The target is cytochrome P460 from Myxococcota.

Target sequence: MPVRRAALAGSVAVLLAACSNQHPESAEALWDELQAADYQAWARAPGYEARRPSATVHGDEVEIFINDVVVEALAGGPLGAWPDGSVVVKDGFEAGEPHIVVAMQKRGDAWFFAEYETSGEVVYSGDPHACTRCHDDGDDGILAFALPQ

Starting antibody Fv, with heavy (HC) and light (LC) chains each numbered sequentially: VH: QVQLVQSGGGVVQPRRSLRLSCAASGFTFSDHAMHWVRQAPGKGLEWVAVIFWNSDTKYYADSVKGRFTVSRDNSKNTLYLQMNSLRAEDTSVYYCARYTVSYIGGTLLPGSLDTWGQGTLVTVSS VL: QPVLTQPPSASGSPGQRVTISCSGSSSKFGSLSVNWYQQLPGTAPKLLIYSNNKRPSGVPDRFSGSKSGTSASLAISGLQSEDEAVYYCAARDGSIPLAMVFGGGTKLTVL

Every structure and outcome here comes from a model's predictions, not from experiment.

## HC W53L+L108E

Does HC W53L+L108E give better predicted affinity than the starting design? No, far poorer, and the model cannot place the variant reliably. In the parent, HC W53 in CDR-H2 hydrogen-bonds to the backbone of target L74 and G76, while HC L108 in CDR-H3 lies against target E72, A73 and P83. Leucine cannot donate tryptophan's side-chain hydrogen bond, and glutamate brings negative charge near target E72. Either could be responsible.

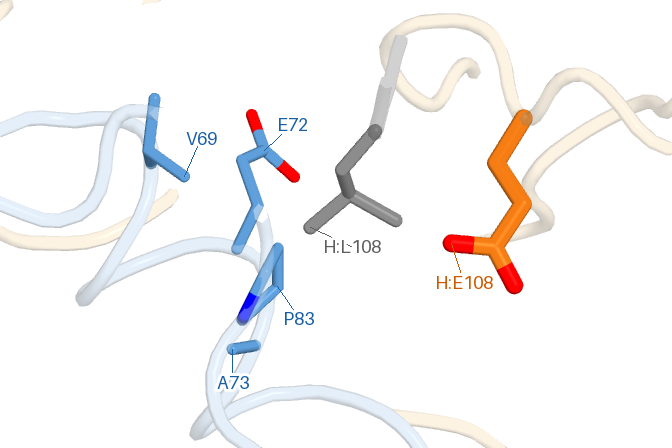
HC L108E is overlaid on the parent's pose near target V69, E72, A73 and P83, with the old side chain gray, the new one orange and target residues blue. In every panel, a dashed line is a polar contact in that particular model; the description keeps to bonds found in a majority of the models.

## HC W53R

Is HC W53R predicted to bind more tightly or more loosely than the parent? More tightly, so it becomes the parent. Arginine gives up tryptophan's contacts with target L74, P148 and Q149, but lies along target A75, G76 and G77 and still hydrogen-bonds to the G76 backbone. HC V101 also settles against target A75 and G76. A long hydrogen-bond donor seems to suit this glycine-rich turn, where the backbone is accessible.

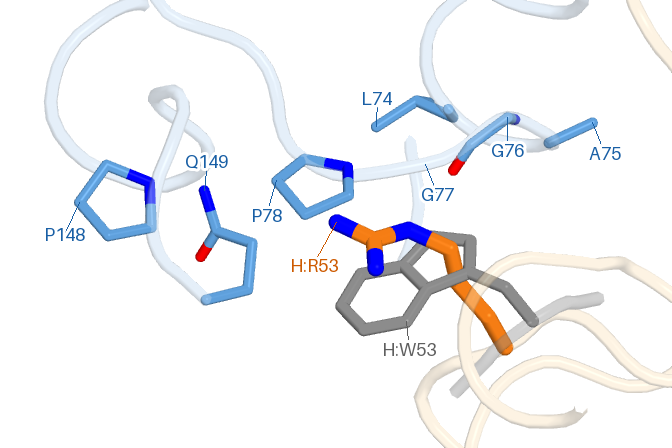
HC W53R is shown beside target L74 through P78, P148 and Q149.

## LC K28N+S95H

How would LC K28N+S95H change the modelled interaction? It likely wouldn't, and the parent stays. LC K28 in CDR-L1 only grazes target A37 and D38, and asparagine makes no lasting contact. In CDR-L3, histidine turns serine's faint touch on target A41 into a hydrogen bond to its backbone. The effects may both be small, or they may cancel.

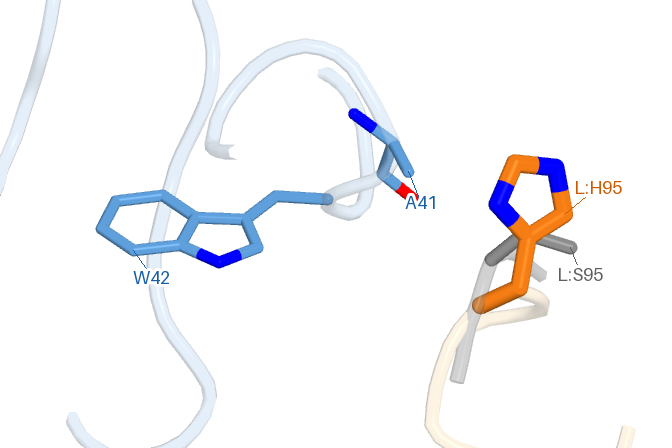
LC S95H is shown with target A41 and W42.

## HC Y99R + LC S95H

Would ordering HC Y99R + LC S95H be expected to give us a better binder? Yes, and both replacements carry forward. HC Y99 in CDR-H3 hydrogen-bonds to target E72 and rests against it and A75. Arginine forms a salt bridge with E72 instead, while LC R92 loses its own bridge to that glutamate. HC R53 trades its hydrogen bond to target G76 for a backbone bond with A75 and reaches P148.

LC H95 has no persistent target contact here. The new charge pair is therefore the likelier source of the gain, although neither replacement is tested alone.

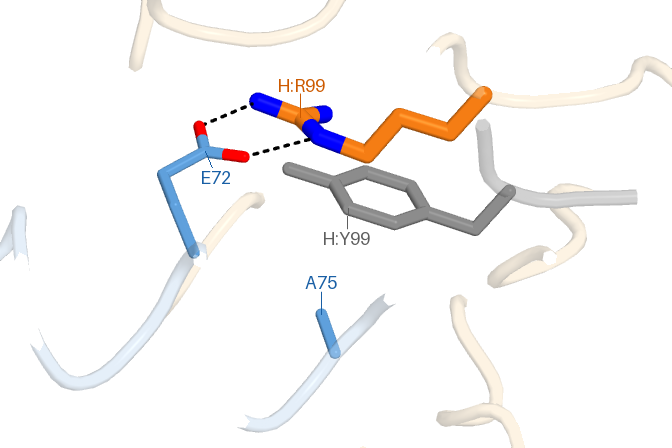
HC Y99R is shown with target E72 and A75.

## LC K28N

Does LC K28N alone help or harm predicted binding? It harms it greatly, so lysine stays. The lysine merely brushes target A37, and asparagine holds no stable contact. So small a change at the interface does not explain the loss.

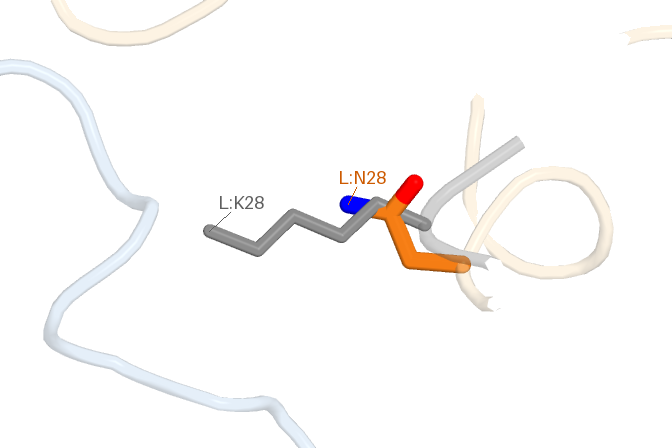
LC K28N is shown with the parent overlaid on the new pose and no target residue close enough to draw.

## HC R99K

Does HC R99K improve on the parent's computed affinity? No, it is far poorer, with no dependable pose. Lysine keeps the positive charge that pairs with target E72, but it is shorter and lacks arginine's flat guanidinium group, which can engage both oxygens of a carboxylate. Since the uncharged tyrosine also bonds to E72, reach and hydrogen-bond geometry probably matter alongside charge.

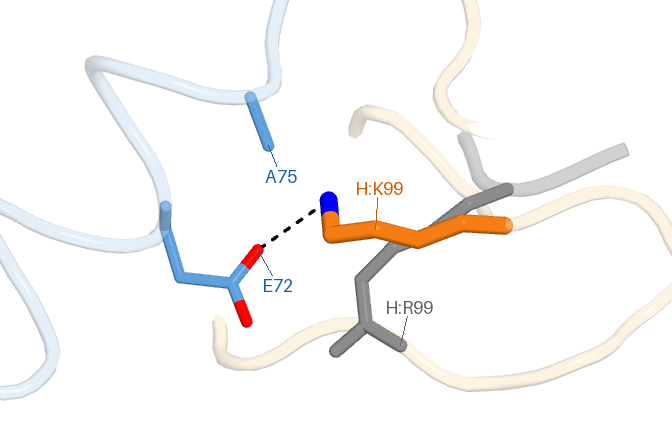
HC R99K is shown near target E72 and A75.

## HC D31T + LC P97F

Against the parent, is HC D31T + LC P97F a tighter or a looser binder in the model? Much looser, and its placement is uncertain. HC D31 in CDR-H1 shares a backbone hydrogen bond with target G77 and leans on G77 and P78. LC P97 in CDR-L3 sits against target A43. Threonine adds a branch close to the backbone, while phenylalanine adds bulk and removes proline's restraint on the loop. We cannot separate their effects.

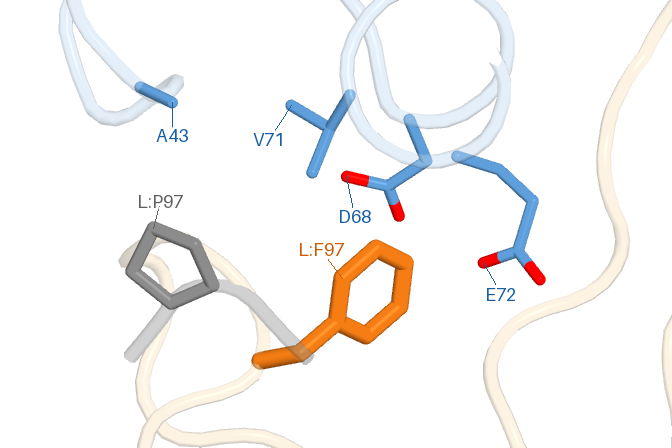
LC P97F is shown near target A43, D68, V71 and E72.

## HC A33P

What would HC A33P do to the predicted interaction? It would weaken it sharply. HC A33 in CDR-H1 nestles against target A75 and shares a backbone hydrogen bond with it. Proline still touches target A75, and G76 too, but that bond disappears, plausibly because proline has no backbone NH to donate. HC D31 also loses target P78 and HC R53 loses P148. A new hydrogen bond from LC H95 to target A41 does not compensate.

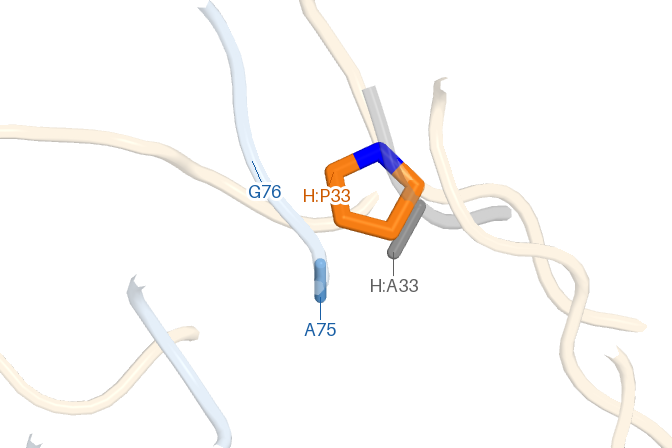
HC A33P is shown with target A75 and G76.

## HC R53W

If we ordered HC R53W, should we expect a better binder than the parent? Yes, and it becomes the new parent. Tryptophan keeps the backbone bond with target A75 and the packing on A75 through G77 and P148. It exchanges arginine's hydrogen bond to the target Q149 backbone for one to L74, and also covers P78 and Q149. HC L108 gains target V69, while HC D31 loses its hold on G77 and P78.

This reverses an earlier favorable replacement, but HC R99 and LC H95 are now present. The preference at HC 53 apparently depends on the rest of the binder, perhaps because a shifted pose lets the broad ring fit better.

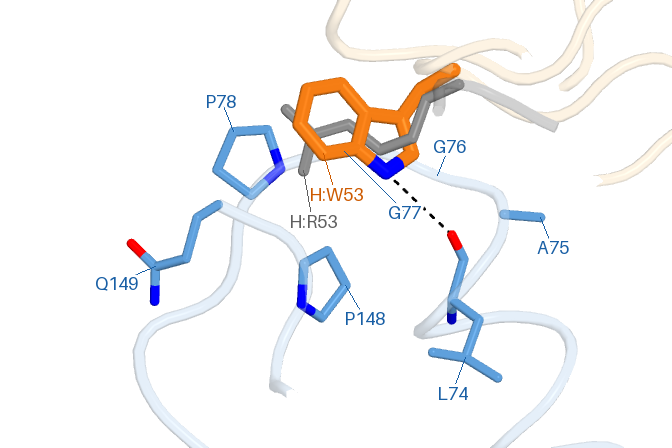
HC R53W is shown against target L74 through P78, P148 and Q149.

## HC G111N

Is HC G111N predicted to help or to harm binding? To harm it badly, leaving no trustworthy pose. HC G111 in CDR-H3 hydrogen-bonds to target E72 through its backbone. Glycine allows close approach and unusual backbone angles, so an added side chain may crowd the glutamate or reshape the loop.

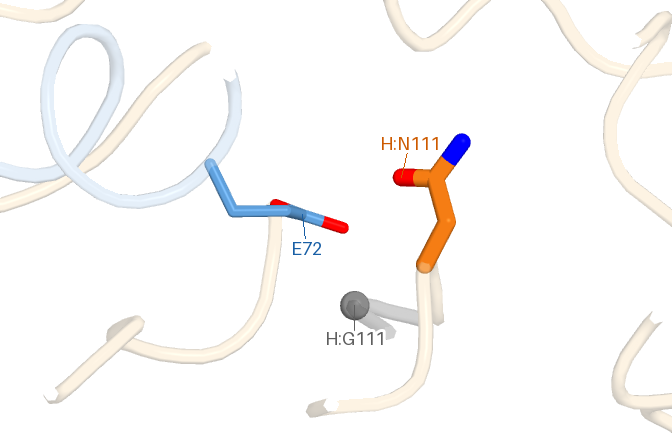
HC G111N is overlaid on the parent's pose beside target E72.

## HC P110R + LC K28N

Does HC P110R + LC K28N have better predicted affinity than the parent? No, poorer. HC P110 in CDR-H3 scarcely meets target E72, whereas arginine forms a salt bridge with target D68. LC K28 skims target A36 and A37, whereas asparagine hydrogen-bonds to the A41 backbone. HC Y59 also gains a hydrogen bond to target E49.

However, HC L108 loses target P83, LC L98 loses target E72, and LC R92 stops packing against target D68. The new polar contacts may come at the cost of established packing, though neither replacement can be singled out.

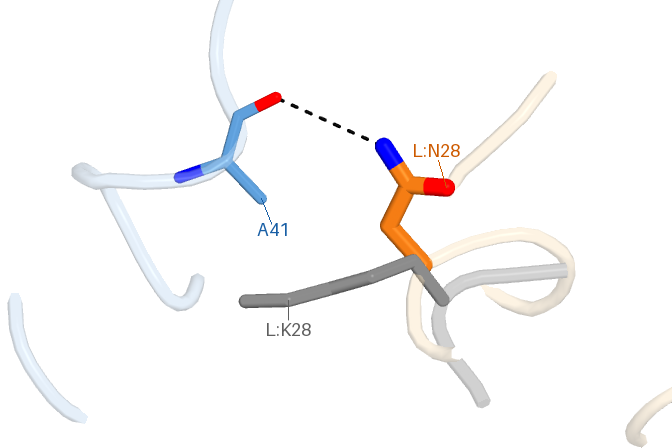
LC K28N is shown near target A41, with the parent overlaid on the new pose.

## HC F52W+R99K

Should we expect HC F52W+R99K to bind more tightly or more loosely? Far more loosely, and the model finds no convincing arrangement. HC F52 in CDR-H2 rests on target L74 and A75, a nonpolar patch where tryptophan could be too large. But HC R99K, at the salt bridge to target E72, is already very damaging alone in an earlier parent, so we learn little about tryptophan.

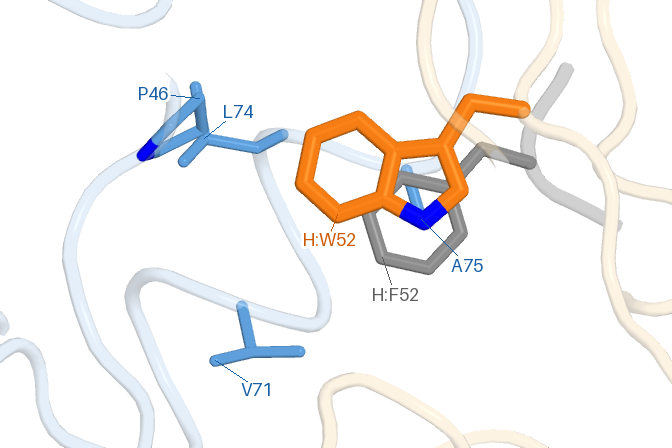
HC F52W is shown near target P46, V71, L74 and A75.

## HC F52L+P110R

How would HC F52L+P110R alter computed binding? It would weaken it severely, with no well-defined pose. Leucine offers target L74 and A75 less surface than the phenyl ring does. Replacing HC P110, which hardly contacts target E72, may loosen the loop next to HC G111. Both variants containing HC P110R fare worse, but each carries another replacement.

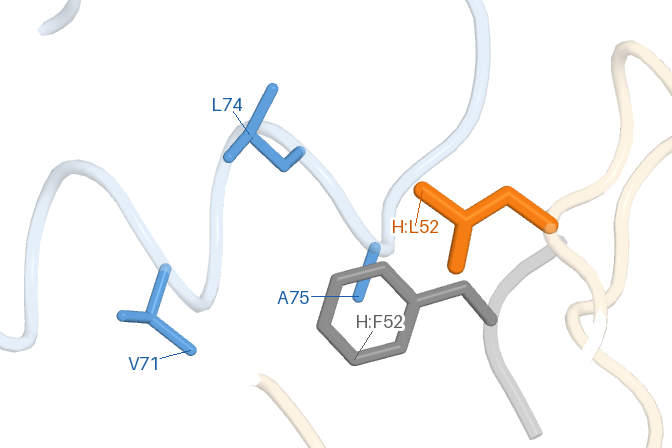
HC F52L is shown near target V71, L74 and A75.

## HC D31V+A33V

Would HC D31V+A33V be a better binder to order, going by the prediction? No, a far worse one, which the model cannot position with confidence. HC D31 now only grazes target G76 through P78, while HC A33 fits against target A75. Branched valine may crowd that close fit or disturb CDR-H1 from either position, and the pair does not tell us which.

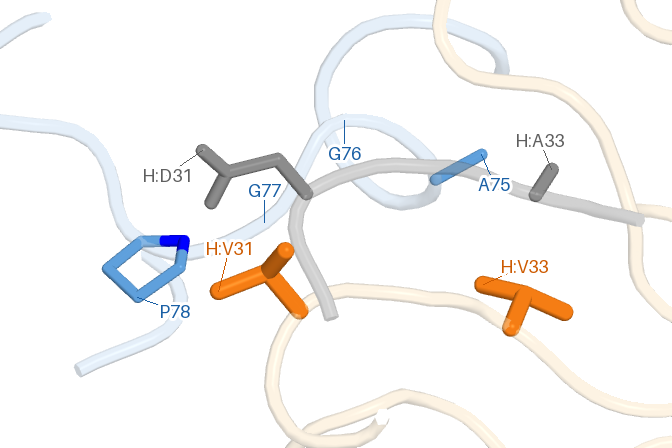
HC D31V+A33V is shown with target A75 through P78.

## What the target wants

The best design is the HC R53W variant, which differs from the start only by HC Y99R + LC S95H. It is predicted to bind far better than the start, with moderate confidence in its interface.

Final sequence: VH: QVQLVQSGGGVVQPRRSLRLSCAASGFTFSDHAMHWVRQAPGKGLEWVAVIFWNSDTKYYADSVKGRFTVSRDNSKNTLYLQMNSLRAEDTSVYYCARRTVSYIGGTLLPGSLDTWGQGTLVTVSS VL: QPVLTQPPSASGSPGQRVTISCSGSSSKFGSLSVNWYQQLPGTAPKLLIYSNNKRPSGVPDRFSGSKSGTSASLAISGLQSEDEAVYYCAARDGHIPLAMVFGGGTKLTVL

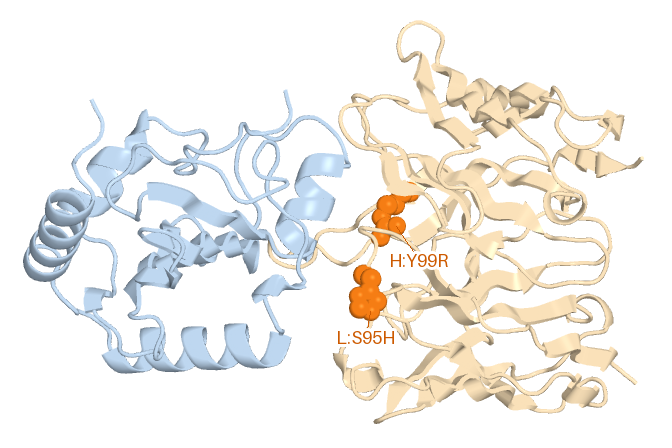
The final complex is shown with the target pale blue, the binder pale orange and the side chains that differ from the start as orange spheres.

The predictions favor a binder that grips the target helix from D68 to A75 and the turn after it. At the helix's acidic residues they favor arginine, with HC R99 bridging to target E72 and LC R92 to target D68. HC G111 adds a backbone bond to target E72, and HC T107 hydrogen-bonds to target D84.

Nonpolar side chains surround these bonds: HC L108 on target V69, E72 and P83, HC V101 on target E72, and LC L98 on target V71 and E72. At the end of the helix, the favored design keeps small HC A33 and aromatic HC F52 against target A75. The turn appears to want a large hydrogen-bond donor at HC 53, with tryptophan preferred in the final setting.

The clearest replacements to avoid are HC R99K, HC A33P, HC G111N and, for reasons the contacts leave open, LC K28N. Changes at HC 31, 52, 108 and 110 and LC 97 fare poorly only in combinations, so they call for caution. An added salt bridge or hydrogen bond does not ensure better predicted binding, especially when existing packing is lost.